The target is an archaeal ribbon-helix-helix protein of the CopG family, possibly a single domain of it.

Target sequence: MKTDTKITVRISKMELDAIDDFLVRHPEYKTRSDFIRYAAMKELEVLDKMQYHEEAVSVMLNKKLLSTFGDLVELGLFKDIGEAVDYFLSRFVQSRRFEEELATLLQGYSGTDRLIDNYKAQQEDRLSGRLRKGKGEMHDR

Starting minibinder: DYVKVHLRLPKGRSLDIFQRVASRFLAENPGNPKAEKLREALAKIKSPADLVRFLISILNKYFQ

The two are predicted to dock like this:
Amino acid sequence: MKTDTKITVRISKMELDAIDDFLVRHPEYKTRSDFIRYAAMKELEVLDKMQYHEEAVSVMLNKKLLSTFGDLVELGLFKDIGEAVDYFLSRFVQSRRFEEELATLLQGYSGTDRLIDNYKAQQEDRLSGRLRKGKGEMHDR
Amino acid sequence: DYVKVHLRLPKGRSLDIFQRVASRFLAENPGNPKAEKLREALAKIKSPADLVRFLISILNKYFQ
């Protein structure tokens, strides 16, 4: 597209300083305007996908983790816990911490087995949730 | 302590990123029998729900 338009946005000094610090570490974005435009267009892409393709799921969350996500929702940073979870997990998967977890699983025999066992246990809980109702308590750890 | 929570997940983004990261990691470990077992386990993650369950099991370790 060749049509140029300009917009003006108000931003706090703290927000601007955070953007400038990021740009020092990531020169591929070139300017504040380039970064802001890129970020806005990426957020539009994310919101479009959320609008069309939400998926319902039941998971077992640690209470402390649930409380943390609930606090973020109450602060207005996310519309619900599912959005907060997806955002956090998308960042986690891109982190060095996640790569270290994969390396640990690869090197540890019991870690690999635990990953498989945890996935199977969550699948059983998923099936119990679909069958519904009669089951009020969890027996497994 | 764990609680059953019903979530509505946005689709697509986390799964796409995960698949790229996992593929790169496994490509750096060809022929390792443990890598093959891990590849089989990761290949079962085909939906955002599957991914969330897998990643939550990892993250729960940090909040115990």

All structures and binding outcomes here are computed predictions, and none has been checked by experiment.

What happens when the binder's tyrosine 2, which lies against the target's Met60, Leu61 and Asn62, is changed to tryptophan? The score is essentially unchanged, so the starting design stays. Trp2 touches the same residues, suggesting that a larger ring finds nothing extra here.

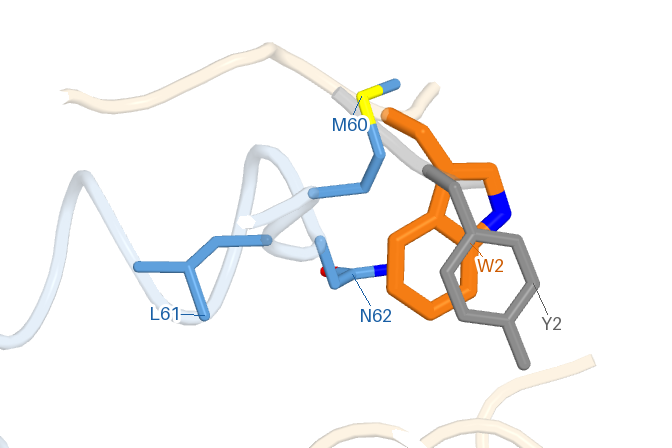
Tyrosine 2 to tryptophan beside the target's Met60, Leu61 and Asn62, with the old side chain gray, the new one orange and target residues blue. Here and below, any dashes link polar atoms that lie close in one sampled model; the description keeps to bonds found in a majority of the models.

How does the binder fare with isoleucine 17 to histidine and arginine 53 to serine? Ile17 touches the target's Val93 and Gln94, and Arg53 rests on its Val57. This candidate is inferior by the score. It cannot be placed reliably on the target, so no contacts are available to show which substitution is responsible.

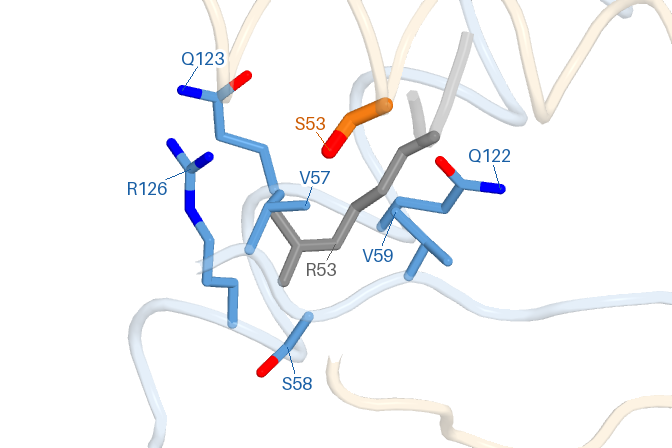
Arginine 53 to serine, near the target's Val57, Ser58 and Val59.

What about isoleucine 17 to aspartate, with lysine 61 to arginine? Ile17 sits in the first helix by the target's Val93 and Gln94, while Lys61 forms a salt bridge with its Glu101. The pair is expected to enhance affinity and becomes the best design so far. Asp17 hydrogen bonds to the target's Ser90 and Gln94, and Arg61 keeps the bridge. A carboxylate plausibly suits these polar neighbors, though the substitutions are not tested separately.

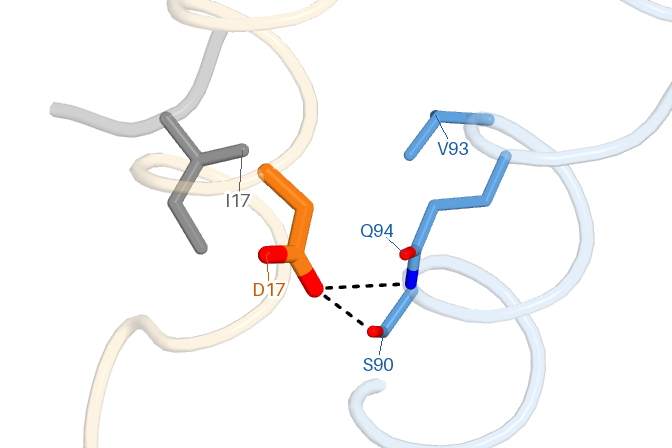
Isoleucine 17 to aspartate, with the target's Ser90, Val93 and Gln94.

What follows from phenylalanine 25 to leucine and alanine 49 to valine? Phe25 covers the target's Glu99, Leu102, Ala103 and Leu106, and Ala49 meets its Glu55 and Val57. The candidate is expected to be a weaker binder than the best design so far. Leu25 no longer reaches Ala103 or Leu106, and Val49 loses Glu55, including a backbone hydrogen bond. Either loss could matter.

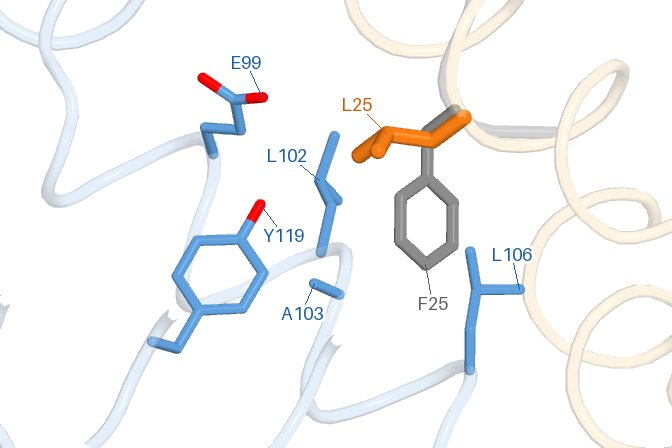
Phenylalanine 25 to leucine by the target's Leu102, Ala103 and Leu106, with the old binder laid onto the new pose.

Suppose the substitutions are leucine 7 to glycine and arginine 20 to methionine? Leu7 pairs its backbone with the target's Val57 and nestles among Val57, Val59, Ile81 and Val85, whereas Arg20 only grazes the target's Gln94. This candidate is far inferior by the score, and its placement is uncertain. Glycine removes a hydrophobic anchor and makes a strand more flexible, so it is the likelier cause.

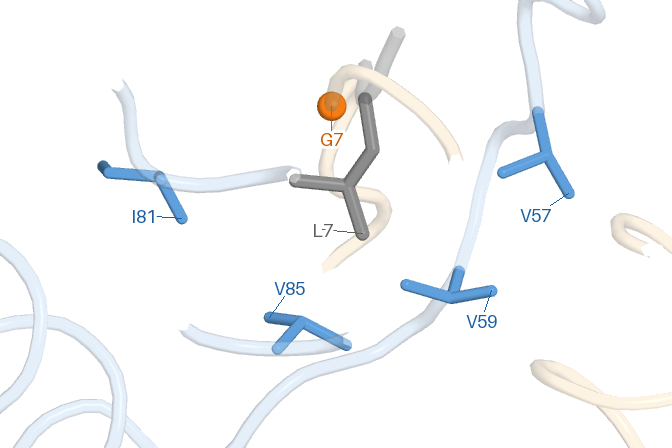
Leucine 7 to glycine, overlaid on the earlier pose among the target's Val57, Val59, Ile81 and Val85.

What is the effect of arginine 20 to lysine with alanine 41 to leucine? The old residues just brush the target's Gln94 and Ile116, respectively. The pair is expected to reduce affinity. Lys20 has no lasting contact and Leu41 still hardly reaches Ile116, so the contacts do not explain the decline.

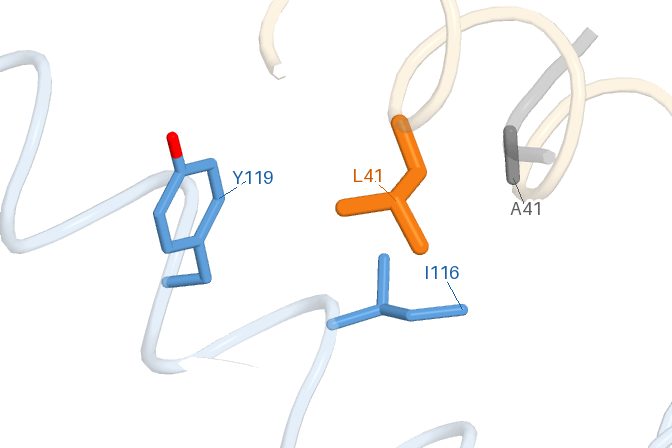
Alanine 41 to leucine, near the target's Ile116 and Tyr119.

How does phenylalanine 25 to leucine do alongside leucine 59 to isoleucine? Phe25 spans the target's helix from Glu99 to Leu106, and Leu59 touches its Phe92. A weaker binder is expected. Ile59 keeps Phe92, but Leu25 holds only Leu102, which points to reduced hydrophobic coverage as a possible cause.

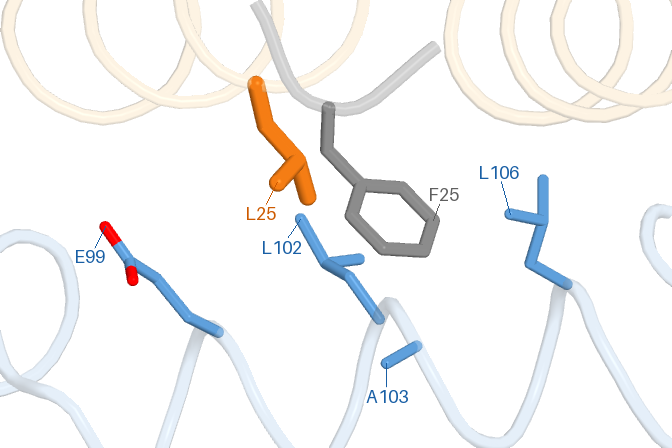
Phenylalanine 25 to leucine, with the target's Glu99, Leu102, Ala103 and Leu106.

And phenylalanine 25 to tyrosine, with lysine 34 to aspartate? Phe25 lies on that same patch, and Lys34, in the second helix, lies against the target's Leu106 and Tyr109. By the score, the candidate is inferior. Tyr25 retains only Leu102, Asp34 moves to the target's Ala103, and the binder's Arg61 loses its salt bridge. The added hydroxyl may fit poorly on a largely nonpolar patch, but the charge reversal could also be responsible.

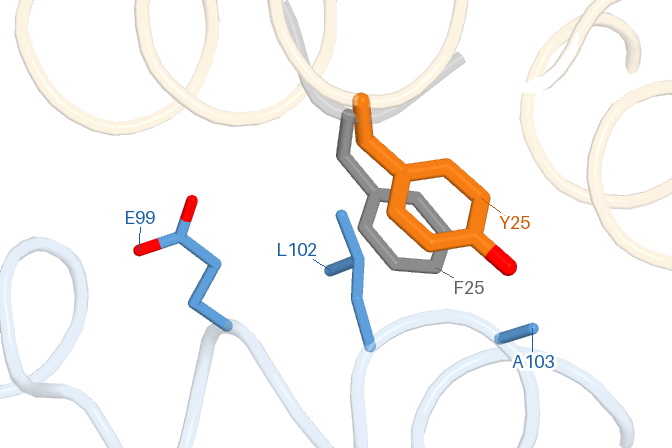
Phenylalanine 25 to tyrosine by the target's Glu99, Leu102 and Ala103, with the old binder laid onto the new pose.

What comes of phenylalanine 25 to threonine and aspartate 50 to glutamate? Phe25 reaches across the target's Leu102, Ala103 and Leu106, while Asp50 skims its Tyr119. Together they are expected to reduce affinity greatly. Thr25 touches only Leu102, and Glu50 finds no regular partner. Each modelled replacement for Phe25 covers less of this helix, suggesting that phenylalanine fits it particularly well, although each comes with a second substitution.

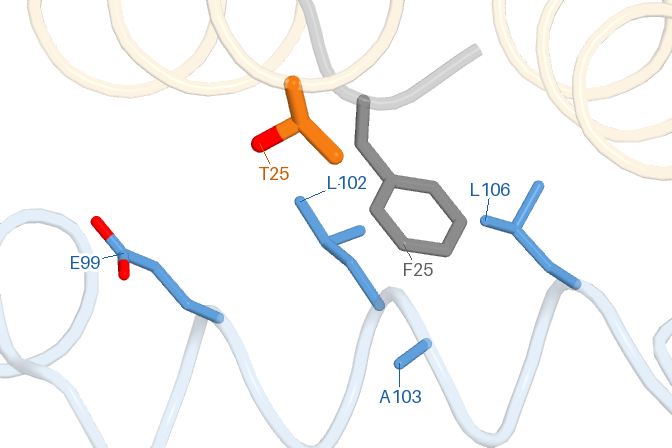
Phenylalanine 25 to threonine, facing the target's Glu99, Leu102, Ala103 and Leu106.

Where do leucine 7 to aspartate and lysine 37 to alanine lead? Leu7 sits among the target's Val57, Val59, Ile81 and Val85, and Lys37 touches its Tyr109 and forms a salt bridge with its Asp113. The result is inferior by the score. The binder shifts, Asp7 keeps only the backbone bond to Val57, and Ala37 loses both partners. A charge probably suits that hydrophobic pocket poorly, and the missing bridge may add to the cost.

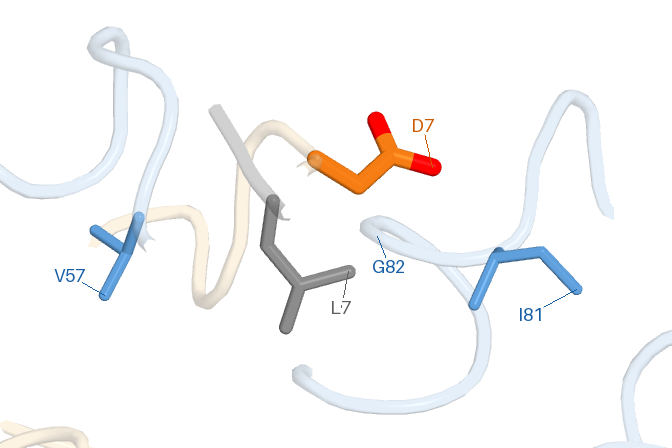
Leucine 7 to aspartate near the target's Val57, Ile81 and Gly82, with the old binder laid onto the new pose.

What about leucine 7 to asparagine, with aspartate 50 to serine? Leu7 occupies the same pocket, and Asp50 is marginally in touch with the target's Tyr119. The candidate is expected to bind more weakly. Asn7 loses both the packing and the backbone bond, only brushing the target's Glu55 and Ala56, and Ser50 makes no consistent contact. Together with glycine and aspartate, this suggests that position 7 needs nonpolar bulk.

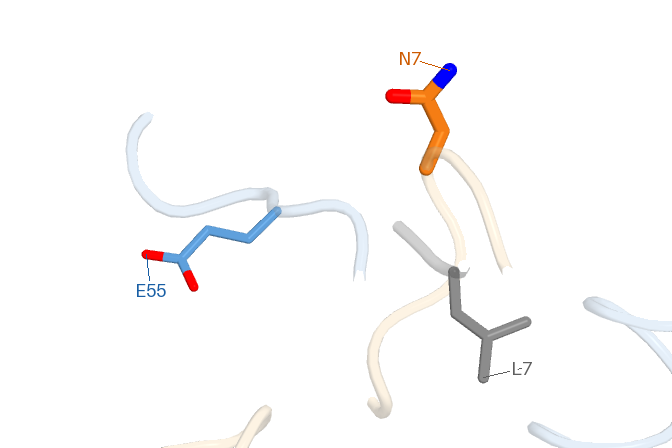
Leucine 7 to asparagine near the target's Glu55, with the old binder laid onto the new pose.

How do serine 14 to leucine and aspartate 50 to glutamine compare? Ser14 hydrogen bonds to the target's Asp86 and touches its Leu89 and Ser90, while Asp50 grazes its Tyr119. This candidate is superior by the score and takes over as the best design so far. Leu14 gives up the hydrogen bonding but still meets Leu89 and Ser90, and Gln50 remains peripheral. More nonpolar surface against Leu89 may help, as may removing the charge at position 50, but their effects cannot be separated.

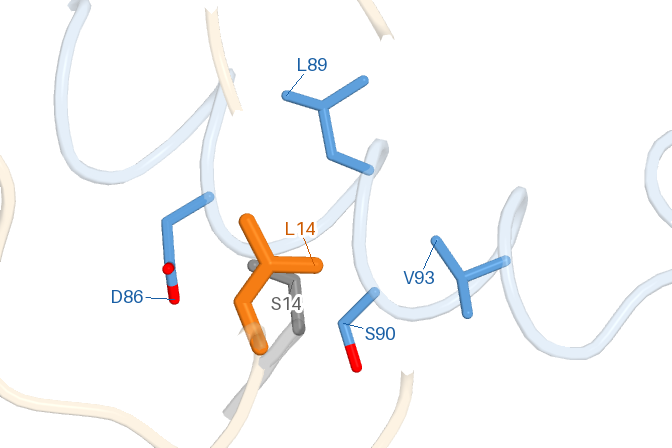
Serine 14 to leucine, with the target's Asp86, Leu89, Ser90 and Val93.

What happens with lysine 4 to arginine and lysine 34 to asparagine? Lys4 rests on the target's Met60, and Lys34 now hydrogen bonds to the backbone of its Gln107. Predicted affinity stays about level, and neither substitution is kept. Arg4 adds a hydrogen bond to the target's Ser58, while Asn34 bonds to the backbone of its Leu106 and touches Leu106 and Tyr109. These probably exposed polar bonds may gain little over bonds to water.

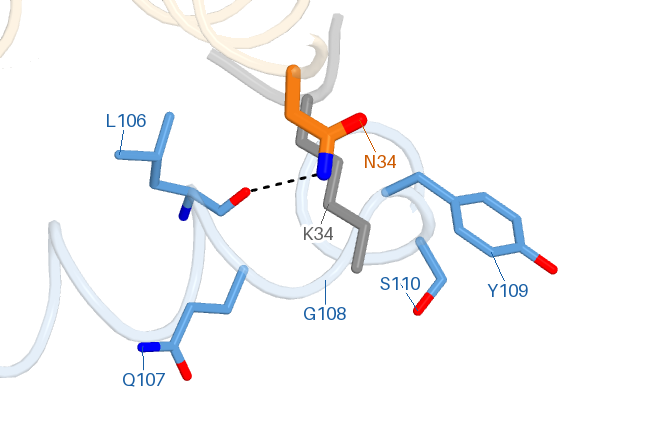
Lysine 34 to asparagine, beside the target's Leu106, Gln107 and Tyr109.

Suppose phenylalanine 25 to leucine is combined with leucine 55 to asparagine? Phe25 covers the target's Leu102, Ala103 and Leu106, and Leu55, in the third helix, sits among its Leu89, Phe92, Val93 and Phe98. A much weaker binder is expected, and no dependable binding position emerges. Earlier Leu25 candidates decline less, which suggests that a polar amide in this hydrophobic cluster is especially costly.

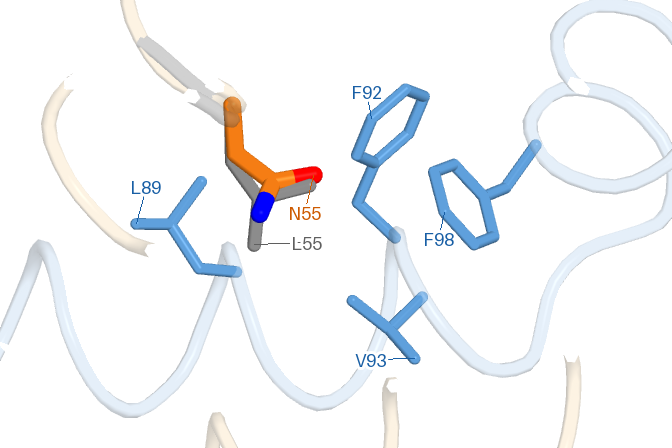
Leucine 55 to asparagine, overlaid on the earlier pose among the target's Leu89, Phe92, Val93 and Phe98.

What does valine 52 to phenylalanine do alone, where the valine touches the target's Leu89? It is expected to reduce affinity sharply. Phe52 reaches the target's Val57, Val59 and Val85 as well as Leu89, but the binder shifts: its Leu7 leaves Val57, and its Pro10 leaves the target's Glu83 and Asp86. The ring probably crowds a filled space, gaining contacts at its neighbors' expense.

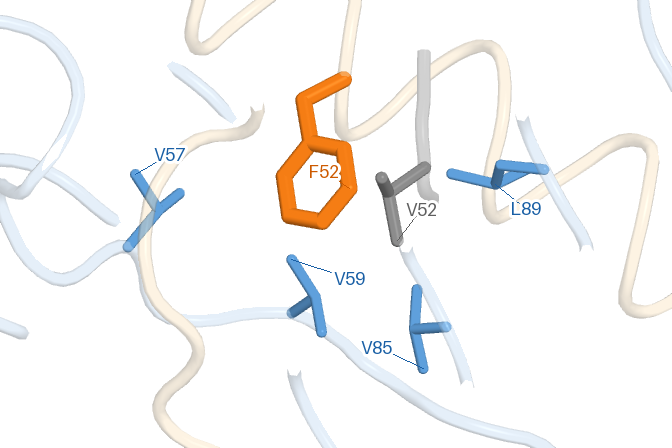
Valine 52 to phenylalanine, with the target's Val57, Val59, Val85 and Leu89.

How does the binder respond to lysine 37 to arginine and tyrosine 62 to isoleucine? Lys37 touches the target's Tyr109, while Tyr62 lies against its Phe92, Arg97 and Glu101, hydrogen bonding to the latter two. A stronger binder is expected, and this becomes the best design so far. Arg37 forms a salt bridge with the target's Asp113, and Ile62 stays on Phe92 and Arg97 without hydrogen bonds. The charge pairing or the more compact nonpolar side chain could account for the gain.

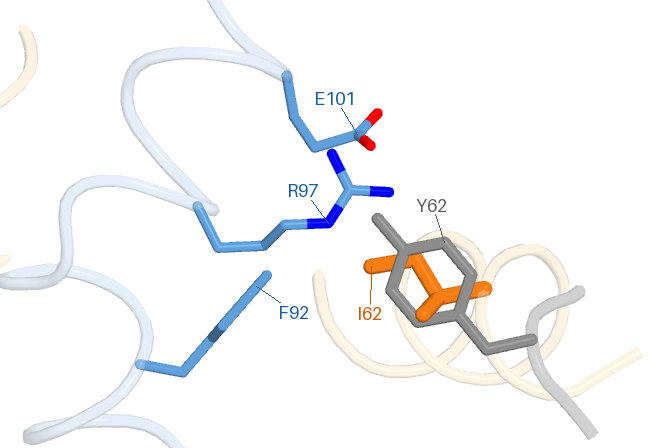
Tyrosine 62 to isoleucine, with the target's Phe92, Arg97 and Glu101.

What about proline 48 to phenylalanine, at the start of the third helix, where the proline touches the target's Glu55? The candidate is superior by the score and is carried forward. Phe48 lies on both Glu55 and Val57, and the binder shifts, bringing its Leu9 against the target's Gly82 and Val85 while its Leu7 leaves Val57. This single substitution earns the credit, probably because the ring has room to cover the target's strand.

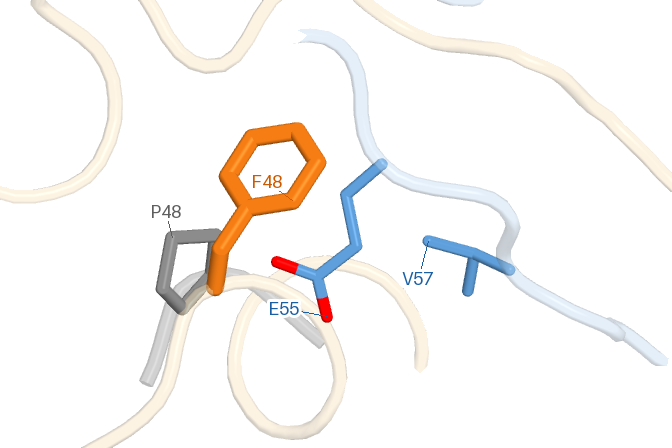
Proline 48 to phenylalanine by the target's Glu55 and Val57, with the old binder laid onto the new pose.

What follows from leucine 9 to phenylalanine? Leu9 pairs its backbone with the target's Glu55 and touches Gly82, Val85 and Asp86. The score hardly moves, so leucine stays. Phe9 pairs with the target's His53 instead and trades Gly82 for Val57, while the binder's Lys11 loses its backbone bond to His53 and its salt bridge with Glu55. The gains and losses appear to cancel.

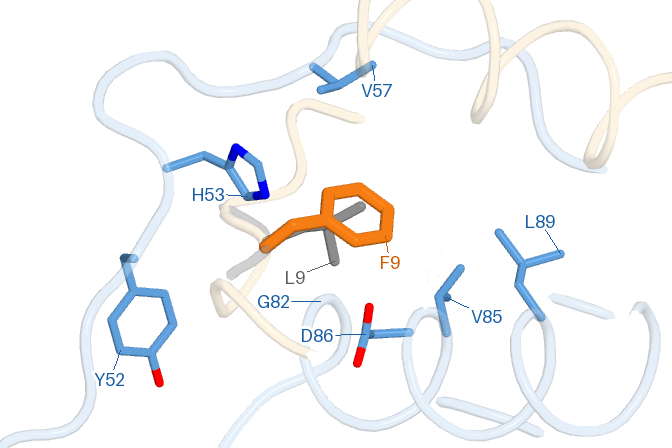
Leucine 9 to phenylalanine, near the target's His53, Val57, Val85 and Asp86.

The best design overall carries Leu14, Asp17, Arg37, Phe48, Gln50, Arg61 and Ile62. It has a confidently modelled interface and is far superior to the starting design by the score.

Final sequence: DYVKVHLRLPKGRLLDDFQRVASRFLAENPGNPKAERLREALAKIKSFAQLVRFLISILNRIFQ

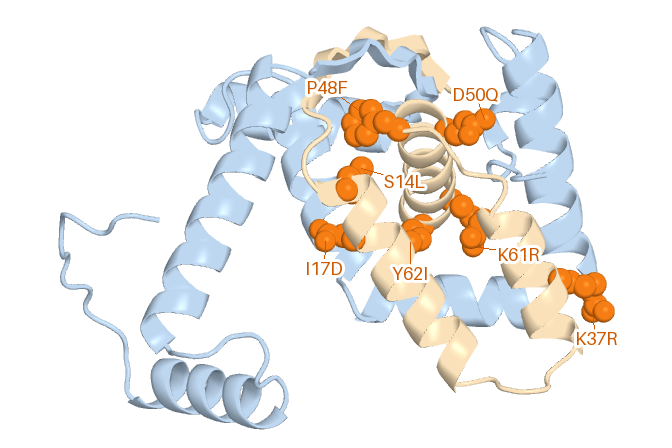
The final complex, with the target pale blue, the binder pale orange and side chains that differ from the start shown as orange spheres.

For this target, the predictions favor a binder strand that pairs with the target's backbone from His53 to Lys63, backed by helices that cover its hydrophobic surfaces. The main binder anchors appear to be Leu7 against the target's Val59, Ile81 and Val85, Leu55 among its Leu89, Phe92, Val93 and Phe98, and Phe25 across its Leu102, Ala103 and Leu106. Position 48 benefits from an aromatic ring, whereas position 52 does better with a compact valine.

Around this core, the favored binders have nonpolar side chains at positions 14 and 62, an aspartate at 17 facing the target's Gln94, and a positive charge at 61 facing its Glu101. Arg37 and Gln50 are also retained, though neither makes a firm contact in the final model, and the retained residues that arrive in pairs have uncertain individual worth. The predictions argue against glycine or polar residues at 7, a polar residue at 55, replacing Phe25 with leucine, tyrosine or threonine, and a bulky ring at 52. Larger rings at positions 2 and 9 bring no predicted benefit.